Substitutions in a minibinder against the endoribonuclease YoeB

The starting design was a 77-residue helical minibinder against YoeB, an endoribonuclease from Lachnospiraceae.

Target sequence: MRNLMWQSDAWQEYLEFQSNKTMLKRINLLLKDVMRNGYDASYGKVELLKGDFTGYASIRIDQKNRIIFEADESMVVVIQCGNHYKDH

Starting design: MSKEEIRKKADEALEKIANKFYNALFKLVEKDEKKYIELDSIFGYLEDQLEKEEDPESIAKILRELIELLKEAEKLN

Here is the predicted structure of the unmutated complex.
């Protein structure tokens, strides 16, 4: 099982799900599957991203929320865990 | 009803359906992994189609399909 690393913004997004137990359970299931299987994860649909995001992959949490990650044999790095749009 | 009002109502309905759907679906993860993956995939596809759809009749049809999928998930518990 791969190690899991969070970019700080992704970690903050993940923490915001603590009040939504259904979505938190889904996110944890998806992360566990990615840590085990990398880009071959079967829970949720892994989509390899293109263009400027080549090398990253996306898993849908729901209509508005995604996990964006990259993975190798030893590690998963989560760069986004939530809404496509960030508040500024 | 404006396009923006229709979209907002569709998003609200989807959120309620999705919450119930995943509550039911998580009971399947340890019992029937293939069924979990199948139903989650269909739900995701319908969510993607709903996001692209602008016609109110088509939106309503997709929401009805999502409700039928929810009923299927609840039936399996």
């Amino acid at each position: 099982m791969r190690n899991l690393m969070w970019q700080s913004d992704a970690w903050q997004e993940y923490l915001e799900f603590q009040s939504n137990k259904t979505m938190l359970k889904r996110i944890n299931l998806l992360l566990k599957d990615v840590m085990r299987n990398g880009y071959d994860a079967s829970y949720g649909k892994v989509e390899l991203l293109k263009g400027d995001f080549t090398g990253y992959a996306s898993i849908r949490i729901d209509q508005k929320n995604r996990i964006i990650f990259e993975a190798d044999e030893s590690m998963v790095v989560v760069i986004q865990c939530g809404n496509h749009y960030k508040d500024h | 009803m404006s396009k923006e009002e229709i979209r907002k109502k569709a998003d609200e309905a989807l959120e309620k359906i999705a919450n119930k759907f995943y509550n039911a679906l998580f009971k399947l993860v340890e019992k029937d992994e293939k069924k979990y993956i199948e139903l989650d995939s269909i739900f995701g596809y319908l969510e993607d189609q709903l996001e692209k759809e602008e016609d109110p009749e088509s939106i309503a049809k997709i929401l009805r399909e999502l409700i039928e999928l929810l009923k299927e998930a609840e039936k399996l518990n």

The binder's first two helices formed the interface. In helix 1, Tyr22, Asn23, Phe26 and Val29 lay along a target helix bearing Thr22, Lys25, Arg26 and Leu29, while Asp11 and Leu14 reached the target's Lys64 and Gln63. In helix 2, Glu33, Tyr36 and Ile37 gathered around the target's loop residue Tyr43, and Asp40 and Asp48 formed salt bridges with its Arg26 and Arg60, respectively. All structures and effects on binding were computed, not measured. Each design was made from, and compared with, the best one so far, called the baseline.

1. N23K+E51K was predicted to be damaging. The binder's Asn23 had hydrogen-bonded to the target's Thr22, while Glu51 had grazed its Arg60, Gln63 and Arg66. The variant could not be placed reliably. Added positive charge may have suited this basic surface poorly, but neither lysine was tested alone.

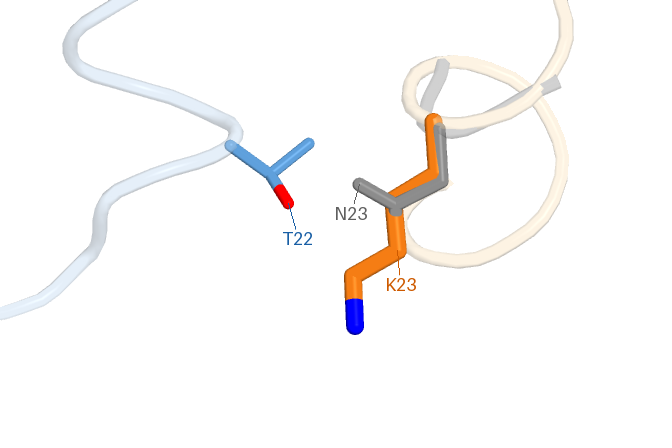
N23K near target Thr22, with the variant laid onto the earlier pose; in close-ups, old side chains are gray, new ones orange and target residues blue. Only one of the repeated predictions is pictured each time, with dashes for its possible hydrogen bonds; the text goes by what most predictions agree on, which may be fewer bonds.

2. D48Y gave a poorer predicted binder. Asp48, in helix 2, had formed a salt bridge with the target's Arg60, and with tyrosine there the binding mode became uncertain. Losing the charge pair was a likely cause.

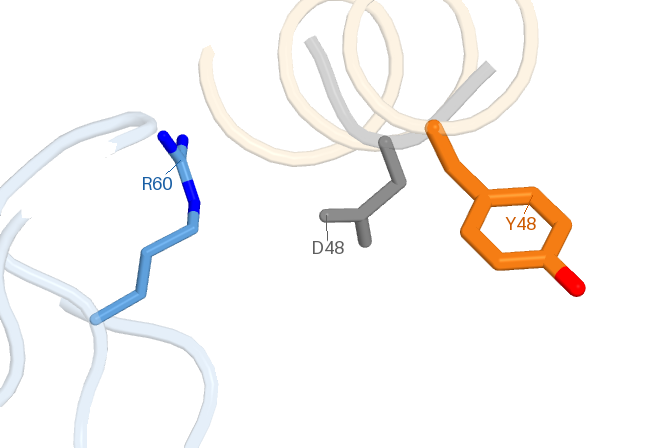
D48Y beside target Arg60.

3. F26N was predicted to be highly advantageous. Phe26, in helix 1, had rested against the target's Lys25, Arg26 and Leu29. Asn26 kept the Lys25 contact and hydrogen-bonded to the backbone of target Thr22, suggesting that a small amide suited this partly polar patch better than a bulky ring. The binder's Tyr22 also gained contact with target Asp62, and its Glu47 with target Gln63. This design became the baseline.

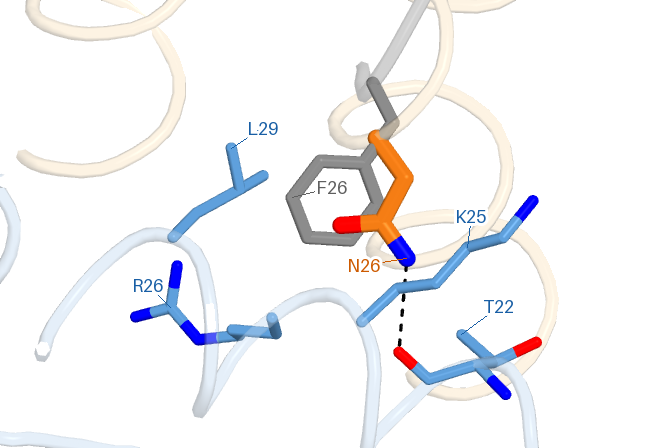
F26N with target Thr22, Lys25, Arg26 and Leu29.

4. E15K was predicted to be tolerated, with essentially no change. Neither side chain at this helix 1 position touched the target consistently, which probably explained why reversing the charge mattered so little. The baseline stayed.

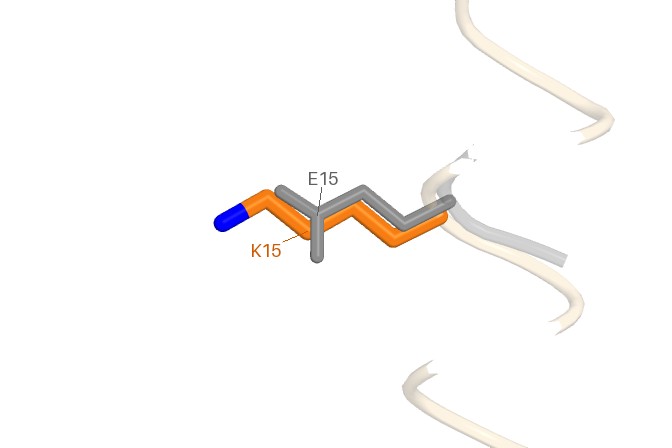
E15K, with no target residue close enough to draw.

5. V29A left predicted binding about level. Val29, in helix 1, had touched the target's Leu29 and Tyr43. Alanine kept only Leu29, while the binder's Asn26 picked up target Arg26. The extra bulk of valine seemed dispensable, but the substitution was not carried forward.

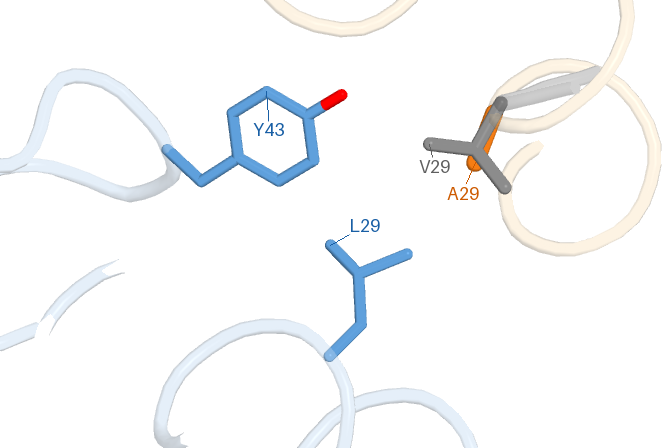
V29A with target Leu29 and Tyr43.

6. N26Q made a poorer predicted binder. Glutamine still touched the target's Lys25 but lacked the hydrogen bond to its Thr22 backbone, perhaps because the extra methylene misplaced the amide. The binder's Tyr22 also lost target Asp62, and its Val29 lost target Tyr43, although Asp40 gained bonds to target Arg60.

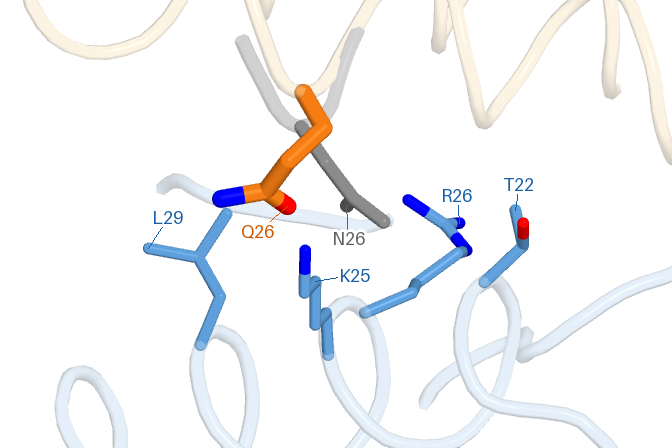
N26Q with target Thr22, Lys25, Arg26 and Leu29.

7. Y22E was predicted to be severely damaging. The binder's Tyr22, in helix 1, had spanned the target's Met23, Arg26 and Asp62, and no dependable pose emerged without it. Glutamate lacked the ring's broad surface and may have been repelled by Asp62.

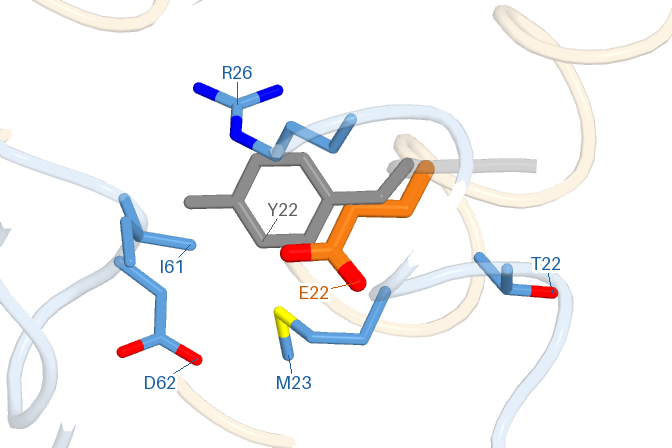
Y22E among target Thr22, Met23, Arg26, Ile61 and Asp62.

8. L66A+L70A produced a better predicted binder. Both positions lay in helix 3, without lasting target contact before or after. The binder's Asn26 gained target Arg26 and Leu29, and Glu47 gained target Asp62, while Tyr36 lost a hydrogen bond to target Arg26. The smaller side chains may have let the helices settle differently, an indirect effect at most. Both alanines entered the baseline.

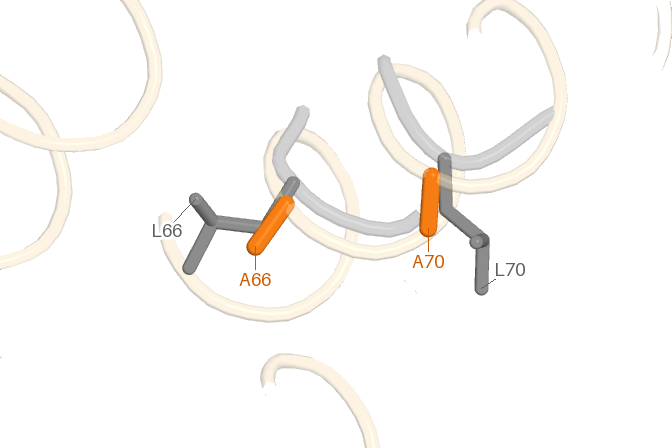
L66A+L70A, with no target residue close enough to draw.

9. N26D+D40Q gave a much poorer predicted binder, with no trustworthy placement on the target. In this baseline, the binder's Asp40 had formed salt bridges with target Arg26 and Arg60 and a hydrogen bond to the backbone of target Gly44. Glutamine removed that charge, and aspartate at 26 lacked asparagine's hydrogen-bond donor. Either loss could have been responsible.

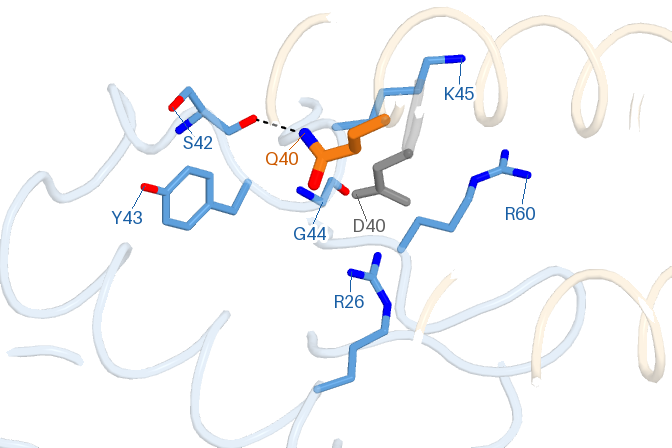
D40Q with target Arg26, Tyr43, Gly44 and Arg60.

10. I37T+D40Y was predicted to be very damaging. Ile37, in helix 2, had leaned against the target's Tyr43, whereas threonine only brushed its Ser42. Tyr40 hydrogen-bonded to target Arg26 and to the backbone of target Lys45 and Arg60, but could form no salt bridge. These new bonds apparently did not make up for the combined loss of charge and nonpolar contact.

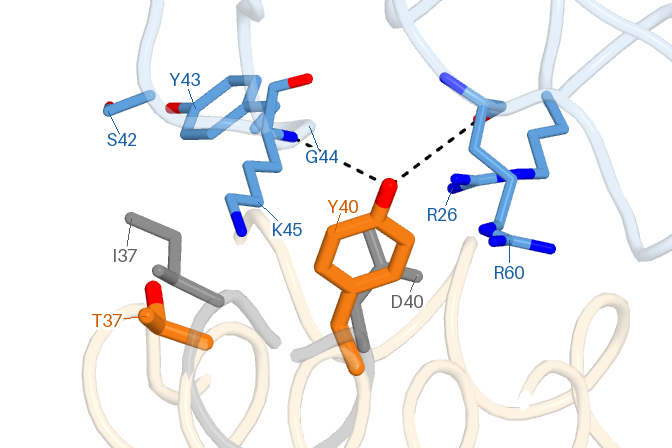
I37T+D40Y with target Arg26, Ser42, Tyr43, Lys45 and Arg60.

11. With L25W+D40S, the design was a far poorer predicted binder. Leu25, in helix 1, had hardly reached the target's Arg26, while tryptophan met Arg26, Leu29 and Tyr43. Ser40 gave up the salt bridges and merely skimmed target Tyr43. The binder's Tyr22, Val29 and Tyr36 also lost contacts, so crowding by tryptophan may have added to the cost of the missing charge.

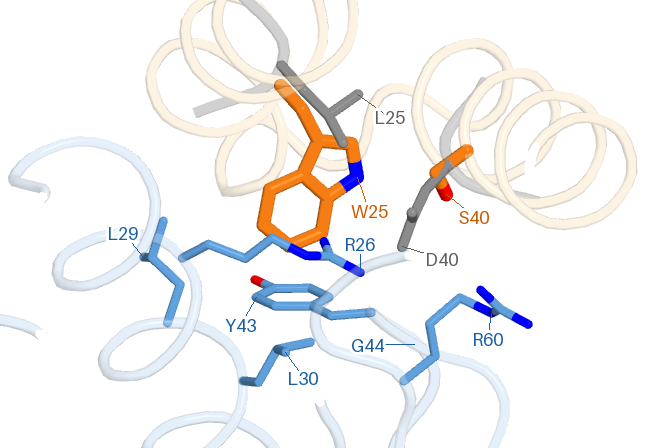
L25W+D40S with target Arg26, Leu29, Tyr43 and Arg60.

12. L50V+E51R was predicted to be tolerated, making no real difference. In helix 2, valine lost leucine's faint contact with the target's Gln63. Glu51 had hydrogen-bonded to target Tyr85, whereas arginine lay against Gln63. The binder's Asp11 gained a hydrogen bond to Gln63 as Glu47 lost one, so this edge seemed able to trade contacts. The baseline was unchanged.

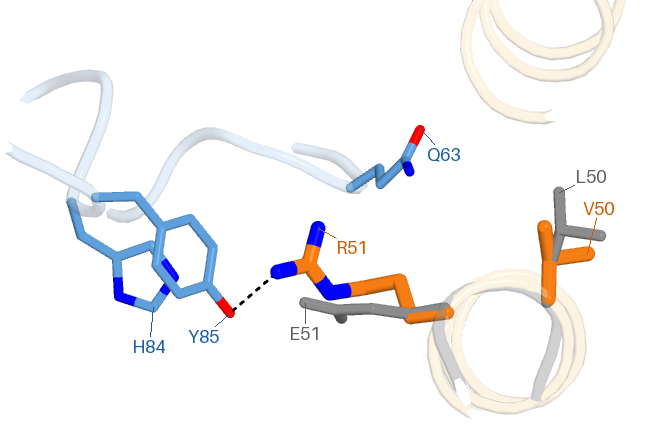
L50V+E51R with target Gln63, His84 and Tyr85.

13. N26G was predicted to be strongly damaging. The binder's Asn26 had bonded to the backbone of target Thr22 and touched target Lys25, Arg26 and Leu29, and glycine held none of these steadily. Glycine may also have loosened helix 1. Like phenylalanine and glutamine, it lacked the backbone hydrogen bond and fared worse than asparagine.

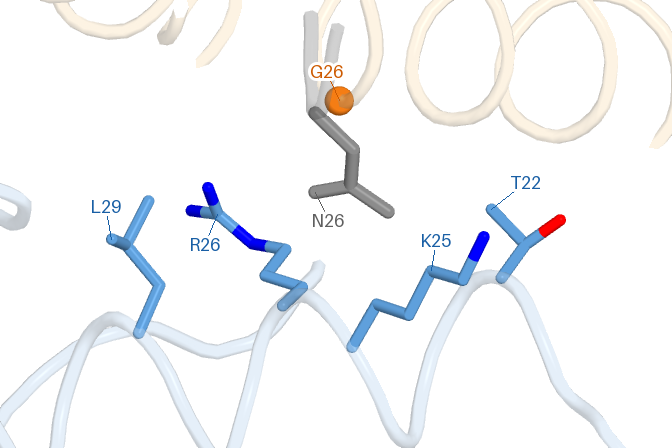
N26G with target Thr22, Lys25, Arg26 and Leu29.

14. Y36N+L50Y yielded a much poorer predicted binder. In helix 2, Asn36 still touched the target's Tyr43, and Tyr50 grazed its Gln63 as leucine had. Elsewhere, the binder's Leu14 and Glu47 lost contacts with the target's Asp62–Gln63 stretch. Contacts at the substituted positions did not explain so large a drop.

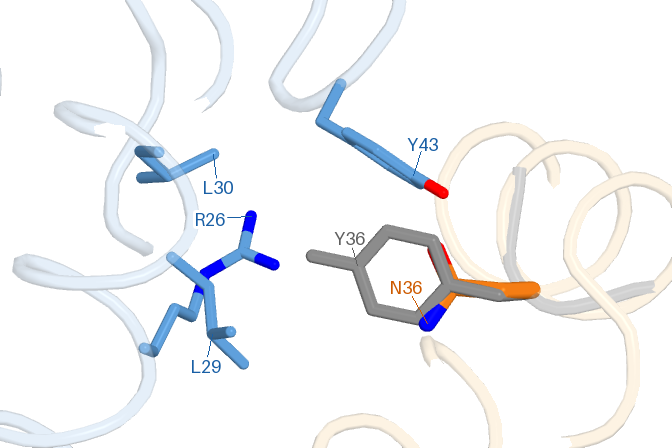
Y36N with target Arg26, Leu29, Leu30 and Tyr43.

15. E15K+L25Q was predicted to be advantageous. Neither new helix 1 residue held a stable target contact. However, the binder's Tyr36 gained hydrogen bonds to target Arg26 and the Tyr43 backbone, plus contact with target Leu29. The binder's Asn26 lost target Arg26 and Leu29, and Asp40 lost target Gly44. E15K alone had been neutral on an earlier baseline, hinting at a role for L25Q, which was never tested alone. The baseline took both.

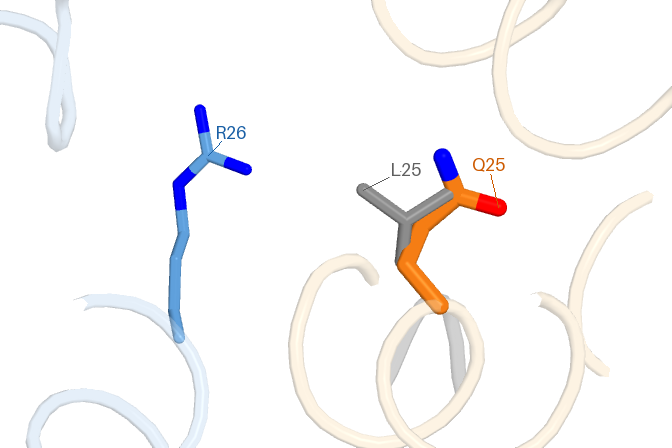
L25Q near target Arg26.

16. E33L+Y36F was predicted to be highly damaging. In helix 2, Glu33 had hydrogen-bonded to the target's Tyr43, and Tyr36 to its Arg26 and Tyr43 backbone. Neither new side chain could make such bonds. The binder shifted, leaving Leu33 without steady contact, Phe36 just reaching target Arg26, and Ile37 off target Tyr43. The polar groups had probably helped to fix the pose.

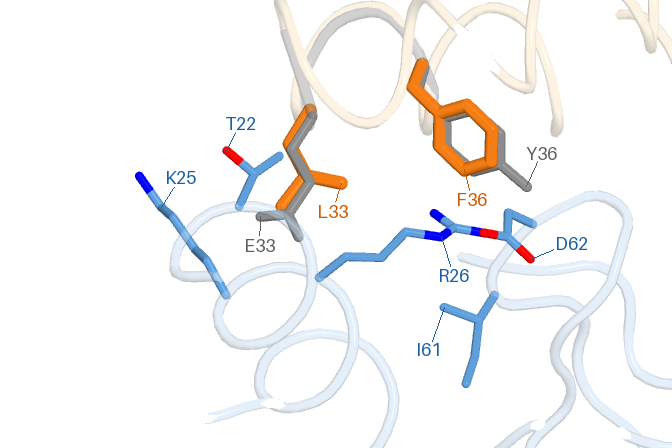
E33L+Y36F with target Thr22, Lys25, Arg26 and Asp62, the old binder laid onto the new pose.

17. L14P+E47N gave a far poorer predicted binder. Pro14 kept leucine's contact with the target's Gln63, but proline tends to disrupt a helix. Glu47, in helix 2, had touched target Asp62 and Gln63 and bonded to the latter's backbone, whereas asparagine met only target Arg60. The binder's Glu51 also exchanged target Gln63 and Lys64 for Arg66. Helix strain or the shorter, neutral side chain at 47 could have been to blame.

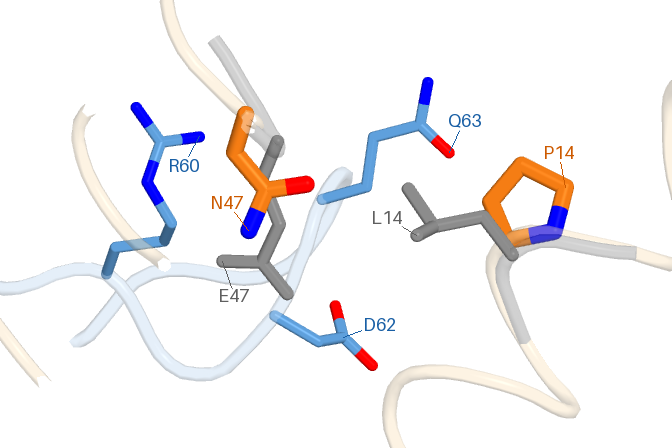
L14P+E47N with target Arg60, Asp62 and Gln63.

18. Y22N+Y36R was predicted to be severely damaging. The binder's two tyrosines had both contacted the target's Arg26, and without them its position could not be modelled with certainty. Asparagine offered less surface than a ring, and arginine may have been repelled by Arg26, though their effects were not separated.

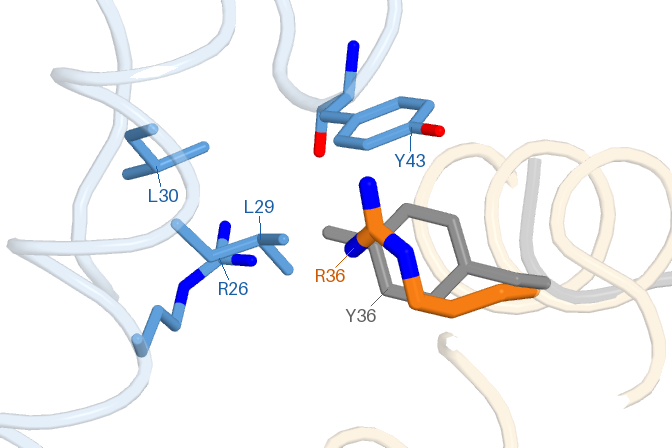
Y36R with target Arg26, Leu29, Leu30 and Tyr43, the variant laid onto the earlier pose.

The best was design 15, carrying E15K+L25Q+F26N+L66A+L70A. It was a far better predicted binder than the starting design, with a confidently modelled interface.

Final design: MSKEEIRKKADEALKKIANKFYNAQNKLVEKDEKKYIELDSIFGYLEDQLEKEEDPESIAKILREAIELAKEAEKLN

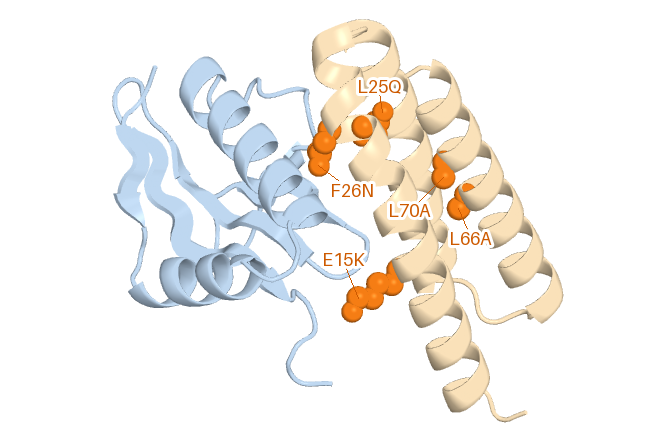
The final complex, with the target pale blue, the binder pale orange and side chains that differ from the start as orange spheres.

Along the target's helix, the predictions favored asparagine at binder position 26, bonded to the backbone of target Thr22, and tyrosine at 22, spanning target Met23, Arg26 and Asp62. They favored acidic residues facing the target's basic ones: Asp48 for Lys45 and Arg60, and Asp40 for Arg26. Around target Tyr43 they favored the hydrogen-bonding Glu33 and Tyr36 with nonpolar Ile37, and beside target Gln63, Leu14 and Glu47. The evidence for positions 14, 33, 36, 37, 40 and 47 came only from paired substitutions. Positions 15, 29, 50 and 51 accepted some change, and smaller or more polar residues at 25, 66 and 70 accompanied predicted gains without binding the target directly. The predictions argued against a bulkier residue or glycine at 26, removing the aspartates' charges, replacing either tyrosine, and placing proline in helix 1.